# Reading a minibinder interface on a bacterial lectin

Our starting design is an 80-residue minibinder whose two helices lie against a surface made mostly of loops on a bacterial lectin.

The target sequence, which may be one domain of the lectin: MGRPTRFLFAAISMGLISFAALSQQATDAPMTFFVTSQTNSGNLGGLAGADAICQELAAAVGAGEHTWRAYLSTHGTQQQPAVNARDRIGNGPWHNAKGVMIAASLADLHGDVQRDSNLIYRETALTEKGELVNGRVRPEGENNEHDMLTGSDSHGRAFPPGLSSAGDDRTCSNWTYDGPDGSAMIGHHDRVSSWNTSWNSSHSTRGCSLENFNDTGGAGRFYCFAAD

The starting design: GESEEEKFFKEEVREAIEEVEEILEPLGKELKSVQKKVDSVGDSAPRNEVKLHQLEEQEIAVSEVIDRFEDLKEDLEKLL

The binder's first helix meets target Arg115 through Gln35 and Asp39. Its second helix supplies most of the contacts: Ile60 rests against target Phe159 and Met185, Ile66 touches target Trp195, and a run of acidic residues faces target Arg136 and Arg138.

All structures and outcomes here are computed predictions, untested by experiment. Each step is compared with the baseline, the best design up to that point.

## Step 1: Phe8Glu/Asp43Arg

Both substitutions sit in the binder's first helix. Phe8 has no lasting contact with the lectin, and Asp43 only grazes target Asp112 and His155.

My read on the prediction is a gain in affinity, and the pair enters the baseline. Glu8 makes no steady contact either, but Arg43 hydrogen-bonds to the backbone of target Gly111, Asp112 and Val113 and leans on Val113. Removing a negative charge near Asp112 and reaching that loop could both help, though the two substitutions cannot be credited separately.

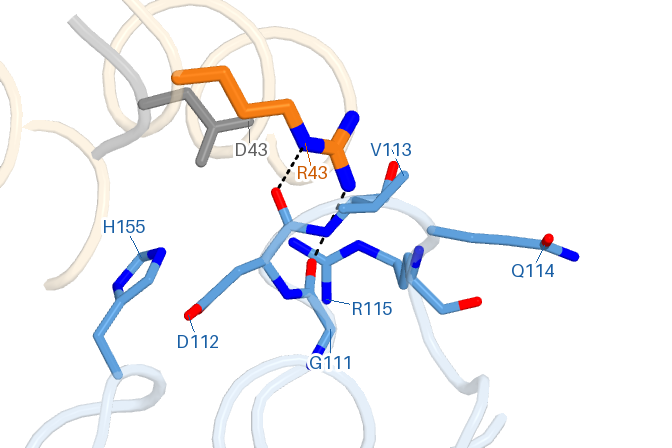
Asp43Arg, with the old side chain in gray, the new one in orange, and target residues including Gly111, Asp112 and Val113 in blue. Here and below, any dashes link polar atoms that lie close in one sampled model; the text follows the consensus of the predictions, so the two can differ.

## Step 2: Arg68Tyr/Glu70Gly

On the second helix, binder Arg68 sits near another positive charge, target Arg206, while Glu70 hydrogen-bonds to target Ser193.

Modelled against the target, this variant loses affinity and is set aside. Tyr68 finds no steady partner, and Gly70 only brushes target Arg136 and Trp195. Glycine removes a side chain and tends to destabilize helices, which may outweigh any relief from repulsion, although Tyr68 could share the blame.

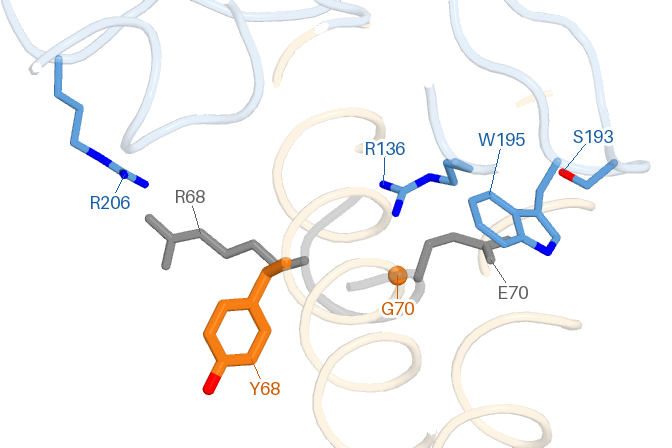
Arg68Tyr/Glu70Gly beside target Arg136, Ser193, Trp195 and Arg206.

## Step 3: Glu56Lys

Binder Glu56, in the second helix, hydrogen-bonds to target Ser154 and His155 while pressing against the similarly charged Asp153.

With Glu56Lys applied, predicted binding is enhanced, and the baseline takes it on. Lys56 forms a salt bridge with target Asp153, lies against both Asp153 and His155, and keeps a hydrogen bond to His155. Turning repulsion into attraction is the likely reason, and it apparently more than pays for the lost bond to Ser154.

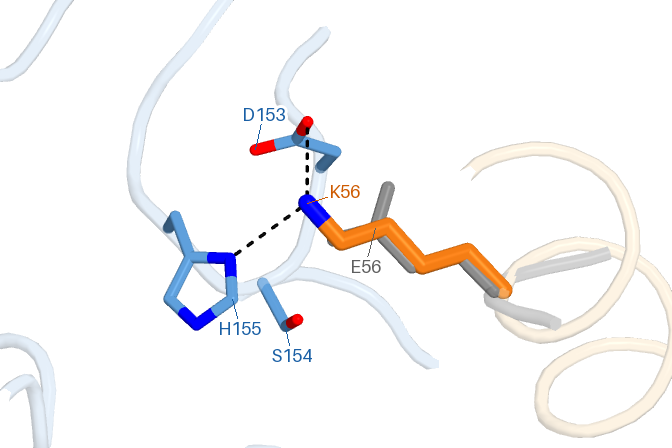
Glu56Lys with target Asp153, Ser154 and His155.

## Step 4: Arg43Tyr/Ile60Phe

Binder Arg43 bonds to the target backbone from Gly111 to Val113, and Ile60 sits on the hydrophobic pair of target Phe159 and Met185.

Under these substitutions, computed affinity moves sharply downward, so neither is kept. Tyr43 rests on target Asp112 and His155 without the backbone bonds. Phe60 keeps its neighbors and adds target Arg170, but binder Glu64 and Asp67 lose their packing against target His203, as does Lys56 against His155. The larger ring may wedge the second helix out of place, though either substitution could be responsible.

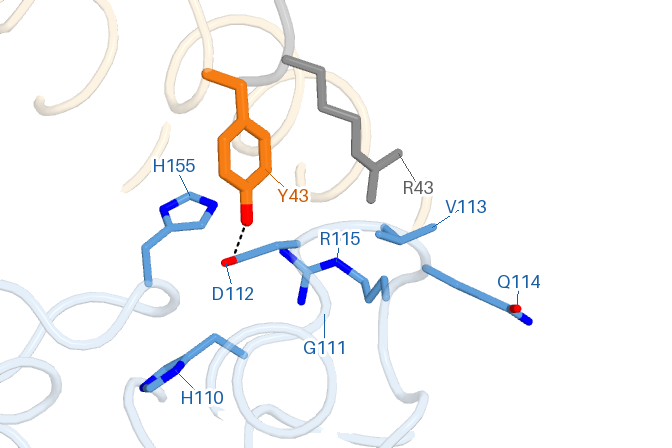
Arg43Tyr beside the target stretch from His110 to Arg115 and target His155.

## Step 5: Glu25Phe

Binder Glu25, on the first helix, makes only glancing contact with target Trp195.

The prediction for Glu25Phe is no real change in binding, and the baseline stands. Phe25 does settle against Trp195, as one aromatic ring readily does against another, but an added contact need not bring added affinity.

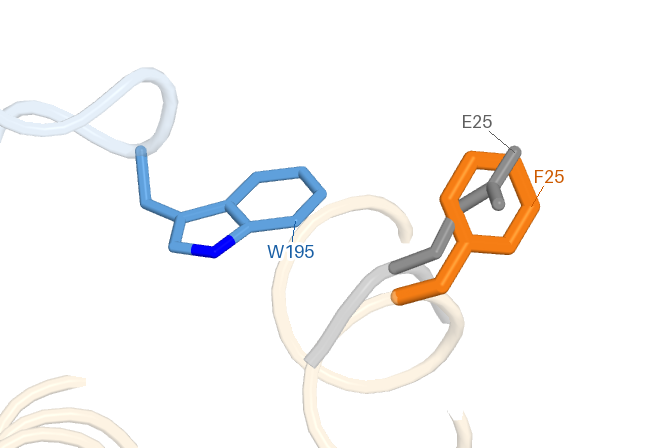
Glu25Phe next to target Trp195.

## Step 6: Asp71Glu

Binder Asp71, on the second helix, forms a salt bridge with target Arg136. Glutamate keeps the charge and adds one methylene group.

Set against the baseline, Asp71Glu is predicted to underperform it by a wide margin and is dropped. Glu71 loses the bridge and merely skims target Thr216. This pairing seems to depend on reach as well as charge, so even a conservative substitution can be costly.

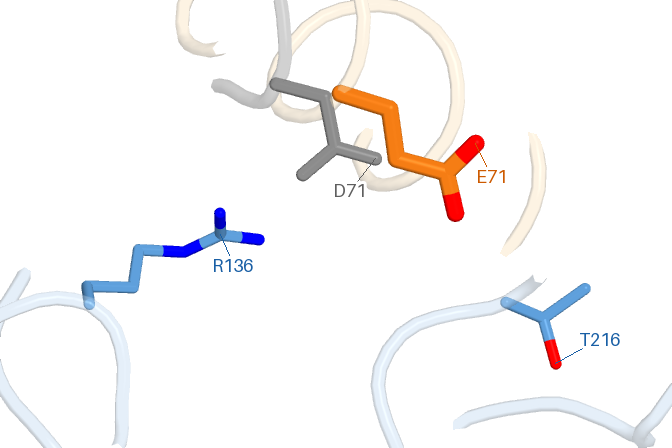
Asp71Glu with target Arg136 and Thr216.

## Step 7: Gly42Trp

Binder Gly42, late in the first helix, has no side chain and no consistent contact with the target.

I read the model's answer as a gain in affinity, and Trp42 joins the baseline. It lies against target Asp112, His155 and Arg157 and hydrogen-bonds to Asp112, while binder Glu49 gains a salt bridge to Arg157. Tryptophan probably suits this polar patch because it offers both a broad face for packing and a hydrogen-bond donor.

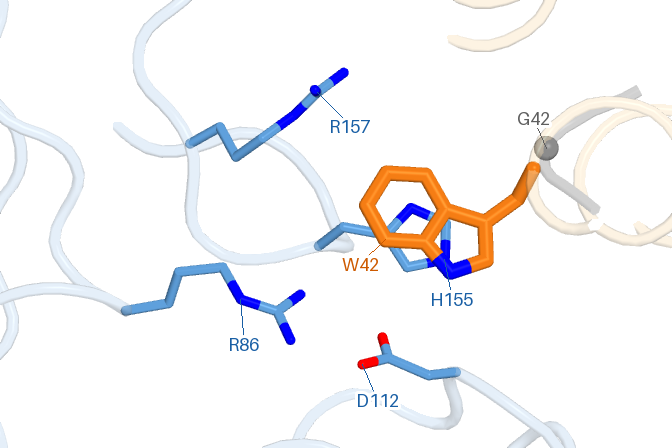
Gly42Trp among target Arg86, Asp112, His155 and Arg157.

## Step 8: Glu70Leu

In the current baseline, binder Glu70 pairs with target Arg136 and hydrogen-bonds to Ser193.

This variant shows essentially no change in predicted affinity, so Glu70 stays. Leu70 nestles against target Arg136 and Trp195, and binder Leu24 gains a backbone hydrogen bond to Trp195. These contacts may offset the lost polar ones. That suggests the loss in step 2 owes more to glycine, or to Tyr68, than to any need for an acid here.

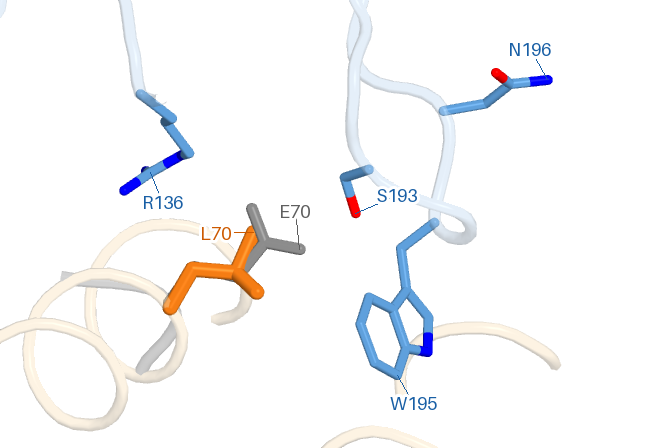
Glu70Leu near target Arg136, Ser193, Trp195 and Asn196.

## Step 9: Arg43His

Binder Arg43, now next to Trp42, hydrogen-bonds to the backbone of target Asp112 and Val113 and rests on Val113.

With Arg43His applied, binding is expected to be maintained, and the baseline is unchanged. His43 keeps the backbone bond to Asp112, and binder Trp42 shifts its own bond to that residue's backbone. Arginine's fuller grip appears dispensable, at least with tryptophan beside it.

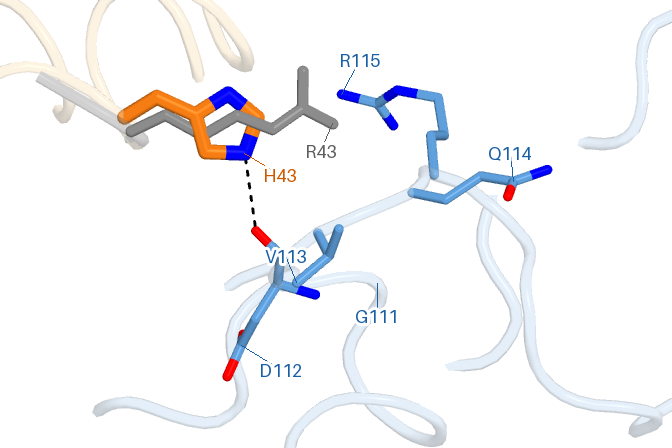
Arg43His along the target loop from Gly111 to Arg115.

## Step 10: Gly28Ile/His53Leu

Binder Gly28, in the first helix, scarcely meets target Trp195. His53, in the second, lies against target Pro160 and Leu163.

Under this pair, modelled affinity moves downward, and neither is carried forward. Ile28 contacts Trp195, while Leu53 keeps only Leu163. Elsewhere, binder Glu49 loses its bridge to target Arg157, and Arg43 its bond to target Asp112. Other contacts form, including a backbone bond from binder Pro46 to Arg157, so the binder may be settling into a less favorable position. This step alone cannot say which substitution is responsible.

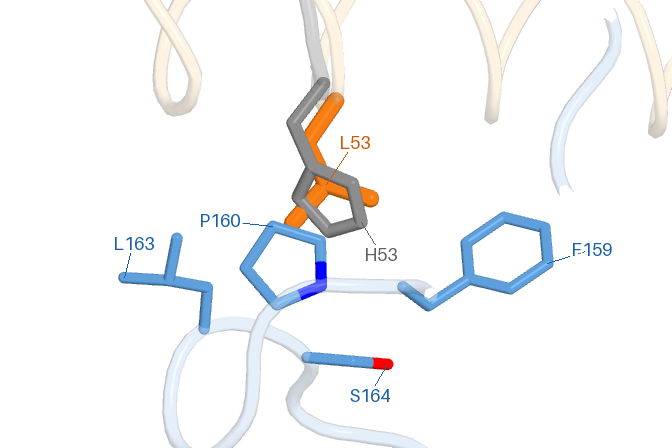
His53Leu with target Phe159, Pro160, Leu163 and Ser164.

## Step 11: Arg43Leu

This substitution replaces binder Arg43, which bonds to the backbone of target Asp112 and Val113, with a purely hydrocarbon side chain.

Arg43Leu brings no appreciable change in computed binding, and Arg43 remains. Leu43 hardly reaches either residue, while binder Trp42 again bonds to the Asp112 backbone. The tryptophan plausibly holds this loop well enough by itself.

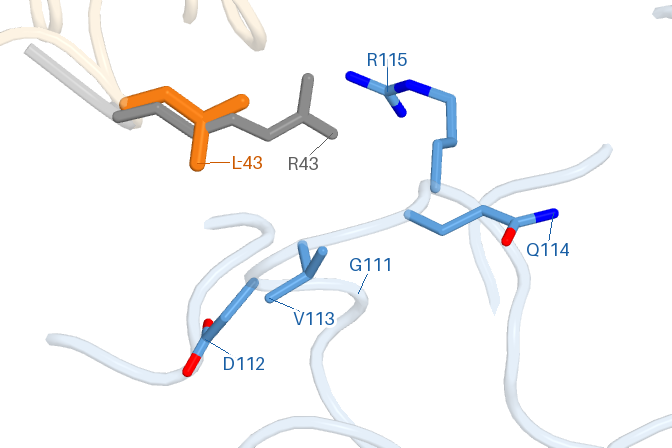
Arg43Leu beside target Asp112, Val113 and their loop neighbors.

## Step 12: Glu74Tyr

Binder Glu74, toward the end of the second helix, forms salt bridges with target Arg136 and Arg138.

Compared with the baseline, Glu74Tyr is predicted to match it and is not adopted. Tyr74 lies against target Arg136 and Val137, and binder Ser63 picks up contact with target Thr197. Packing seems able to replace charge pairing at this position.

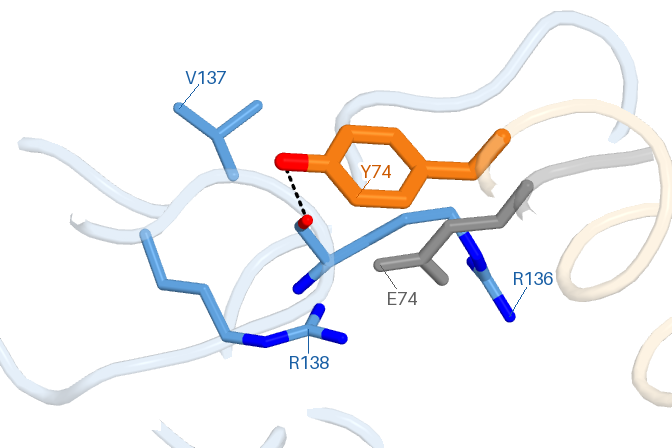
Glu74Tyr with target Arg136, Val137 and Arg138.

## Step 13: Gln35Asn/Arg43Leu

Binder Gln35 rests on target Arg115, makes a backbone hydrogen bond with it, and also bonds to target Thr197. Arg43 holds the backbone of target Asp112 and Val113.

My reading of the prediction is no real difference, so the baseline holds. The shorter Asn35 keeps both Arg115 contacts but loses Thr197. Leu43 only grazes Asp112, whose backbone again bonds to binder Trp42. The lost bonds appear to matter little, even together.

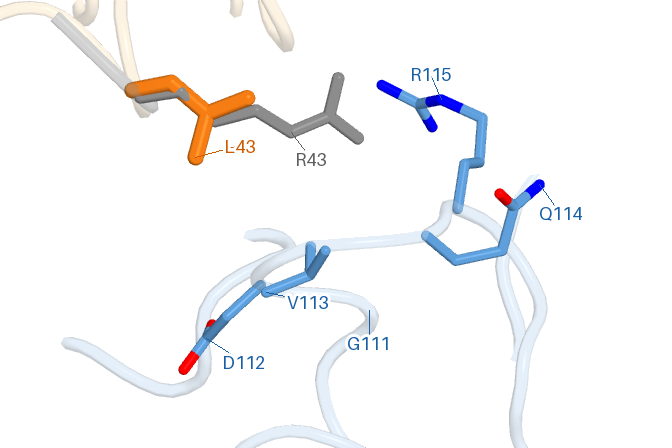
Arg43Leu facing target residues Gly111 through Arg115.

## Step 14: Gly1Met/Gln35Asn

Gly1, at the binder's amino terminus, has no stable contact with the lectin, while Gln35 engages target Arg115 and Thr197.

Evaluated against the target, the variant has about the same predicted affinity and is not retained. Met1 finds no partner, and Asn35 again preserves the Arg115 contacts. This supports the idea that the Thr197 bond is optional.

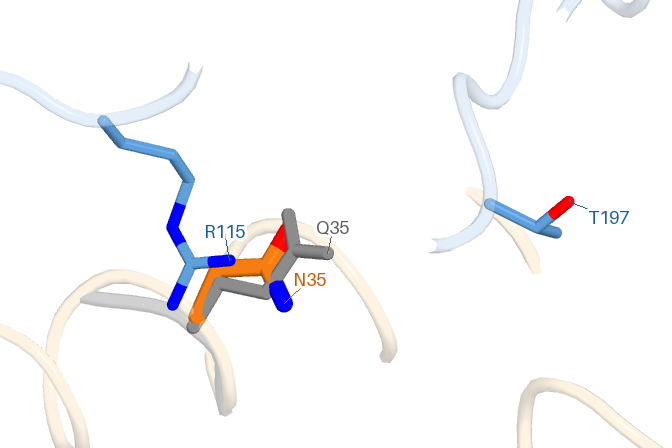
Gln35Asn with target Arg115 and Thr197.

## Step 15: Gly28Ile

Here binder Gly28, in faint contact with target Trp195, is replaced on its own.

With Gly28Ile applied, modelled binding is reduced, so glycine stays. Ile28 presses on Trp195, and much of the rearrangement from step 10 returns, including the loss of the bonds from binder Glu49 to target Arg157 and from Arg43 to target Asp112. Isoleucine is therefore enough to produce a loss without His53Leu. Its branched bulk may nudge the helix and disturb contacts far away.

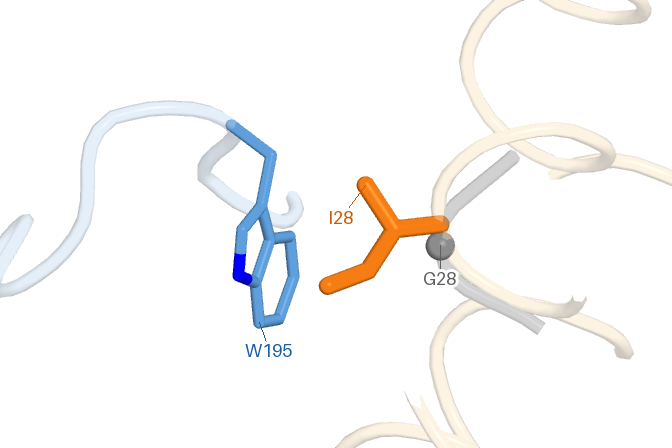
Gly28Ile next to target Trp195.

## Step 16: Glu64Asn

Binder Glu64, midway along the second helix, leans against target His203.

Under Glu64Asn, predicted affinity hardly moves, and the baseline stays put. Asn64 makes the same contact, suggesting that neither the charge nor the full length of glutamate is needed.

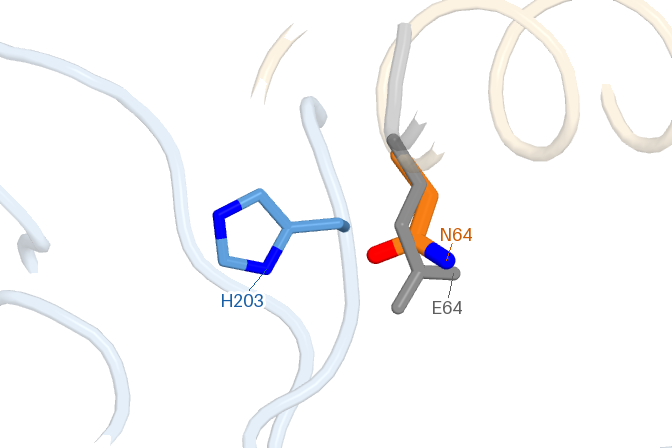
Glu64Asn beside target His203.

## Step 17: Ile66Val

Binder Ile66 sits against target Trp195, and valine is one carbon smaller.

For Ile66Val, the model gives no meaningful change in binding, and Ile66 is kept. Val66 nearly loses touch with Trp195, while binder Ser63 gains hydrogen bonds to the side chain and backbone of target Ser202. Those bonds may compensate, or the original contact may contribute little.

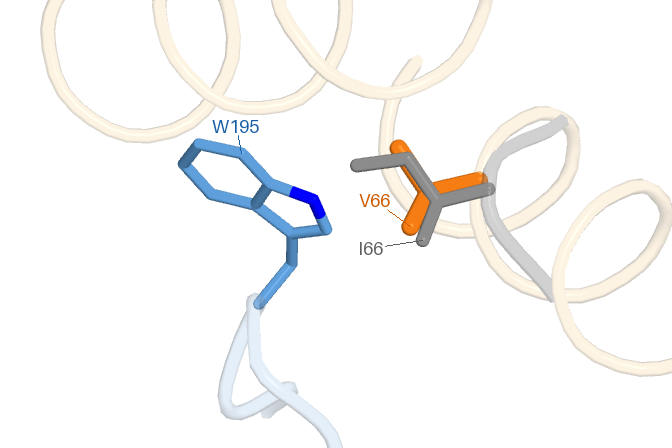
Ile66Val near target Trp195.

## Step 18: Ile60Ser/Asp67Leu

Binder Ile60 covers target Phe159 and Met185. Two helical turns along, Asp67 forms a salt bridge with target Arg136 and both touches and hydrogen-bonds to His203.

Ranked against the baseline, this pair is predicted to underperform it and is discarded. Ser60 only brushes target Ser202, Leu67 trades its polar contacts for packing against target His188, and binder Glu64 loses His203. A polar residue on a hydrophobic patch and a hydrocarbon at a charged site both look mismatched, but their costs cannot be separated.

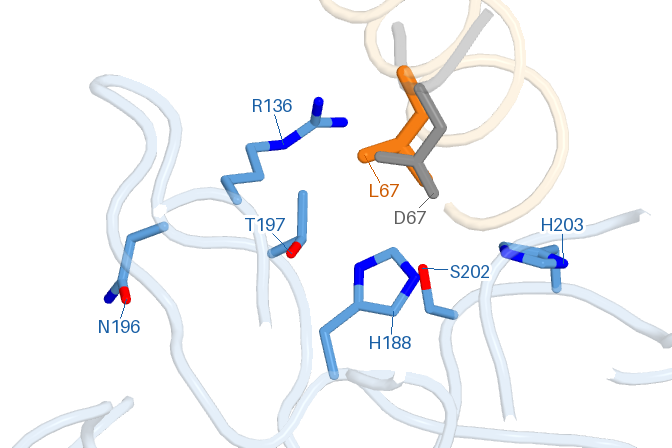
Asp67Leu among target residues including Arg136, His188, Ser202 and His203.

## What this target wants from a binder

The best design overall is the baseline from step 7, carrying Phe8Glu/Gly42Trp/Asp43Arg/Glu56Lys. It is predicted to bind far better than the start, and its interface is modelled with confidence.

Its sequence: GESEEEKEFKEEVREAIEEVEEILEPLGKELKSVQKKVDSVWRSAPRNEVKLHQLKEQEIAVSEVIDRFEDLKEDLEKLL

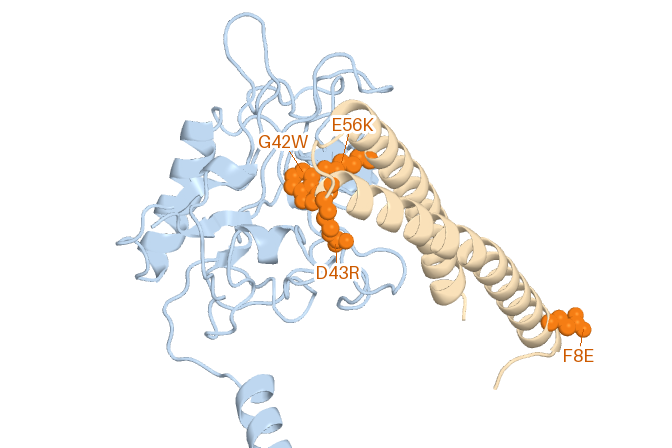
The whole final complex, with the target in pale blue, the binder in pale orange, and side chains that differ from the start as orange spheres.

The predictions favor tryptophan at binder position 42, against target Asp112, His155 and Arg157, and a positive lysine at 56, opposite target Asp153. At 71 they favor the short reach of aspartate to target Arg136. They also support isoleucine at 60 and aspartate at 67, though that evidence comes only from paired substitutions. Binder Asp39 and Glu59 pair with target Arg115, Glu49 with Arg157, and Glu57 with Arg170, but none of these acids is varied here.

Other binder positions are more forgiving. With Trp42 present, position 43 accepts arginine, histidine or leucine. Positions 70 and 74 can exchange salt bridges for packing, and 25, 35, 64 and 66 tolerate the alternatives tried.

The predictions argue against an acid at 56, a longer acid at 71, and the bulk of isoleucine at 28. Less certainly, they discourage phenylalanine or serine at 60, leucine at 67 and glycine at 70. Extra packing on target Trp195 brings no predicted gain in any variant that adds it.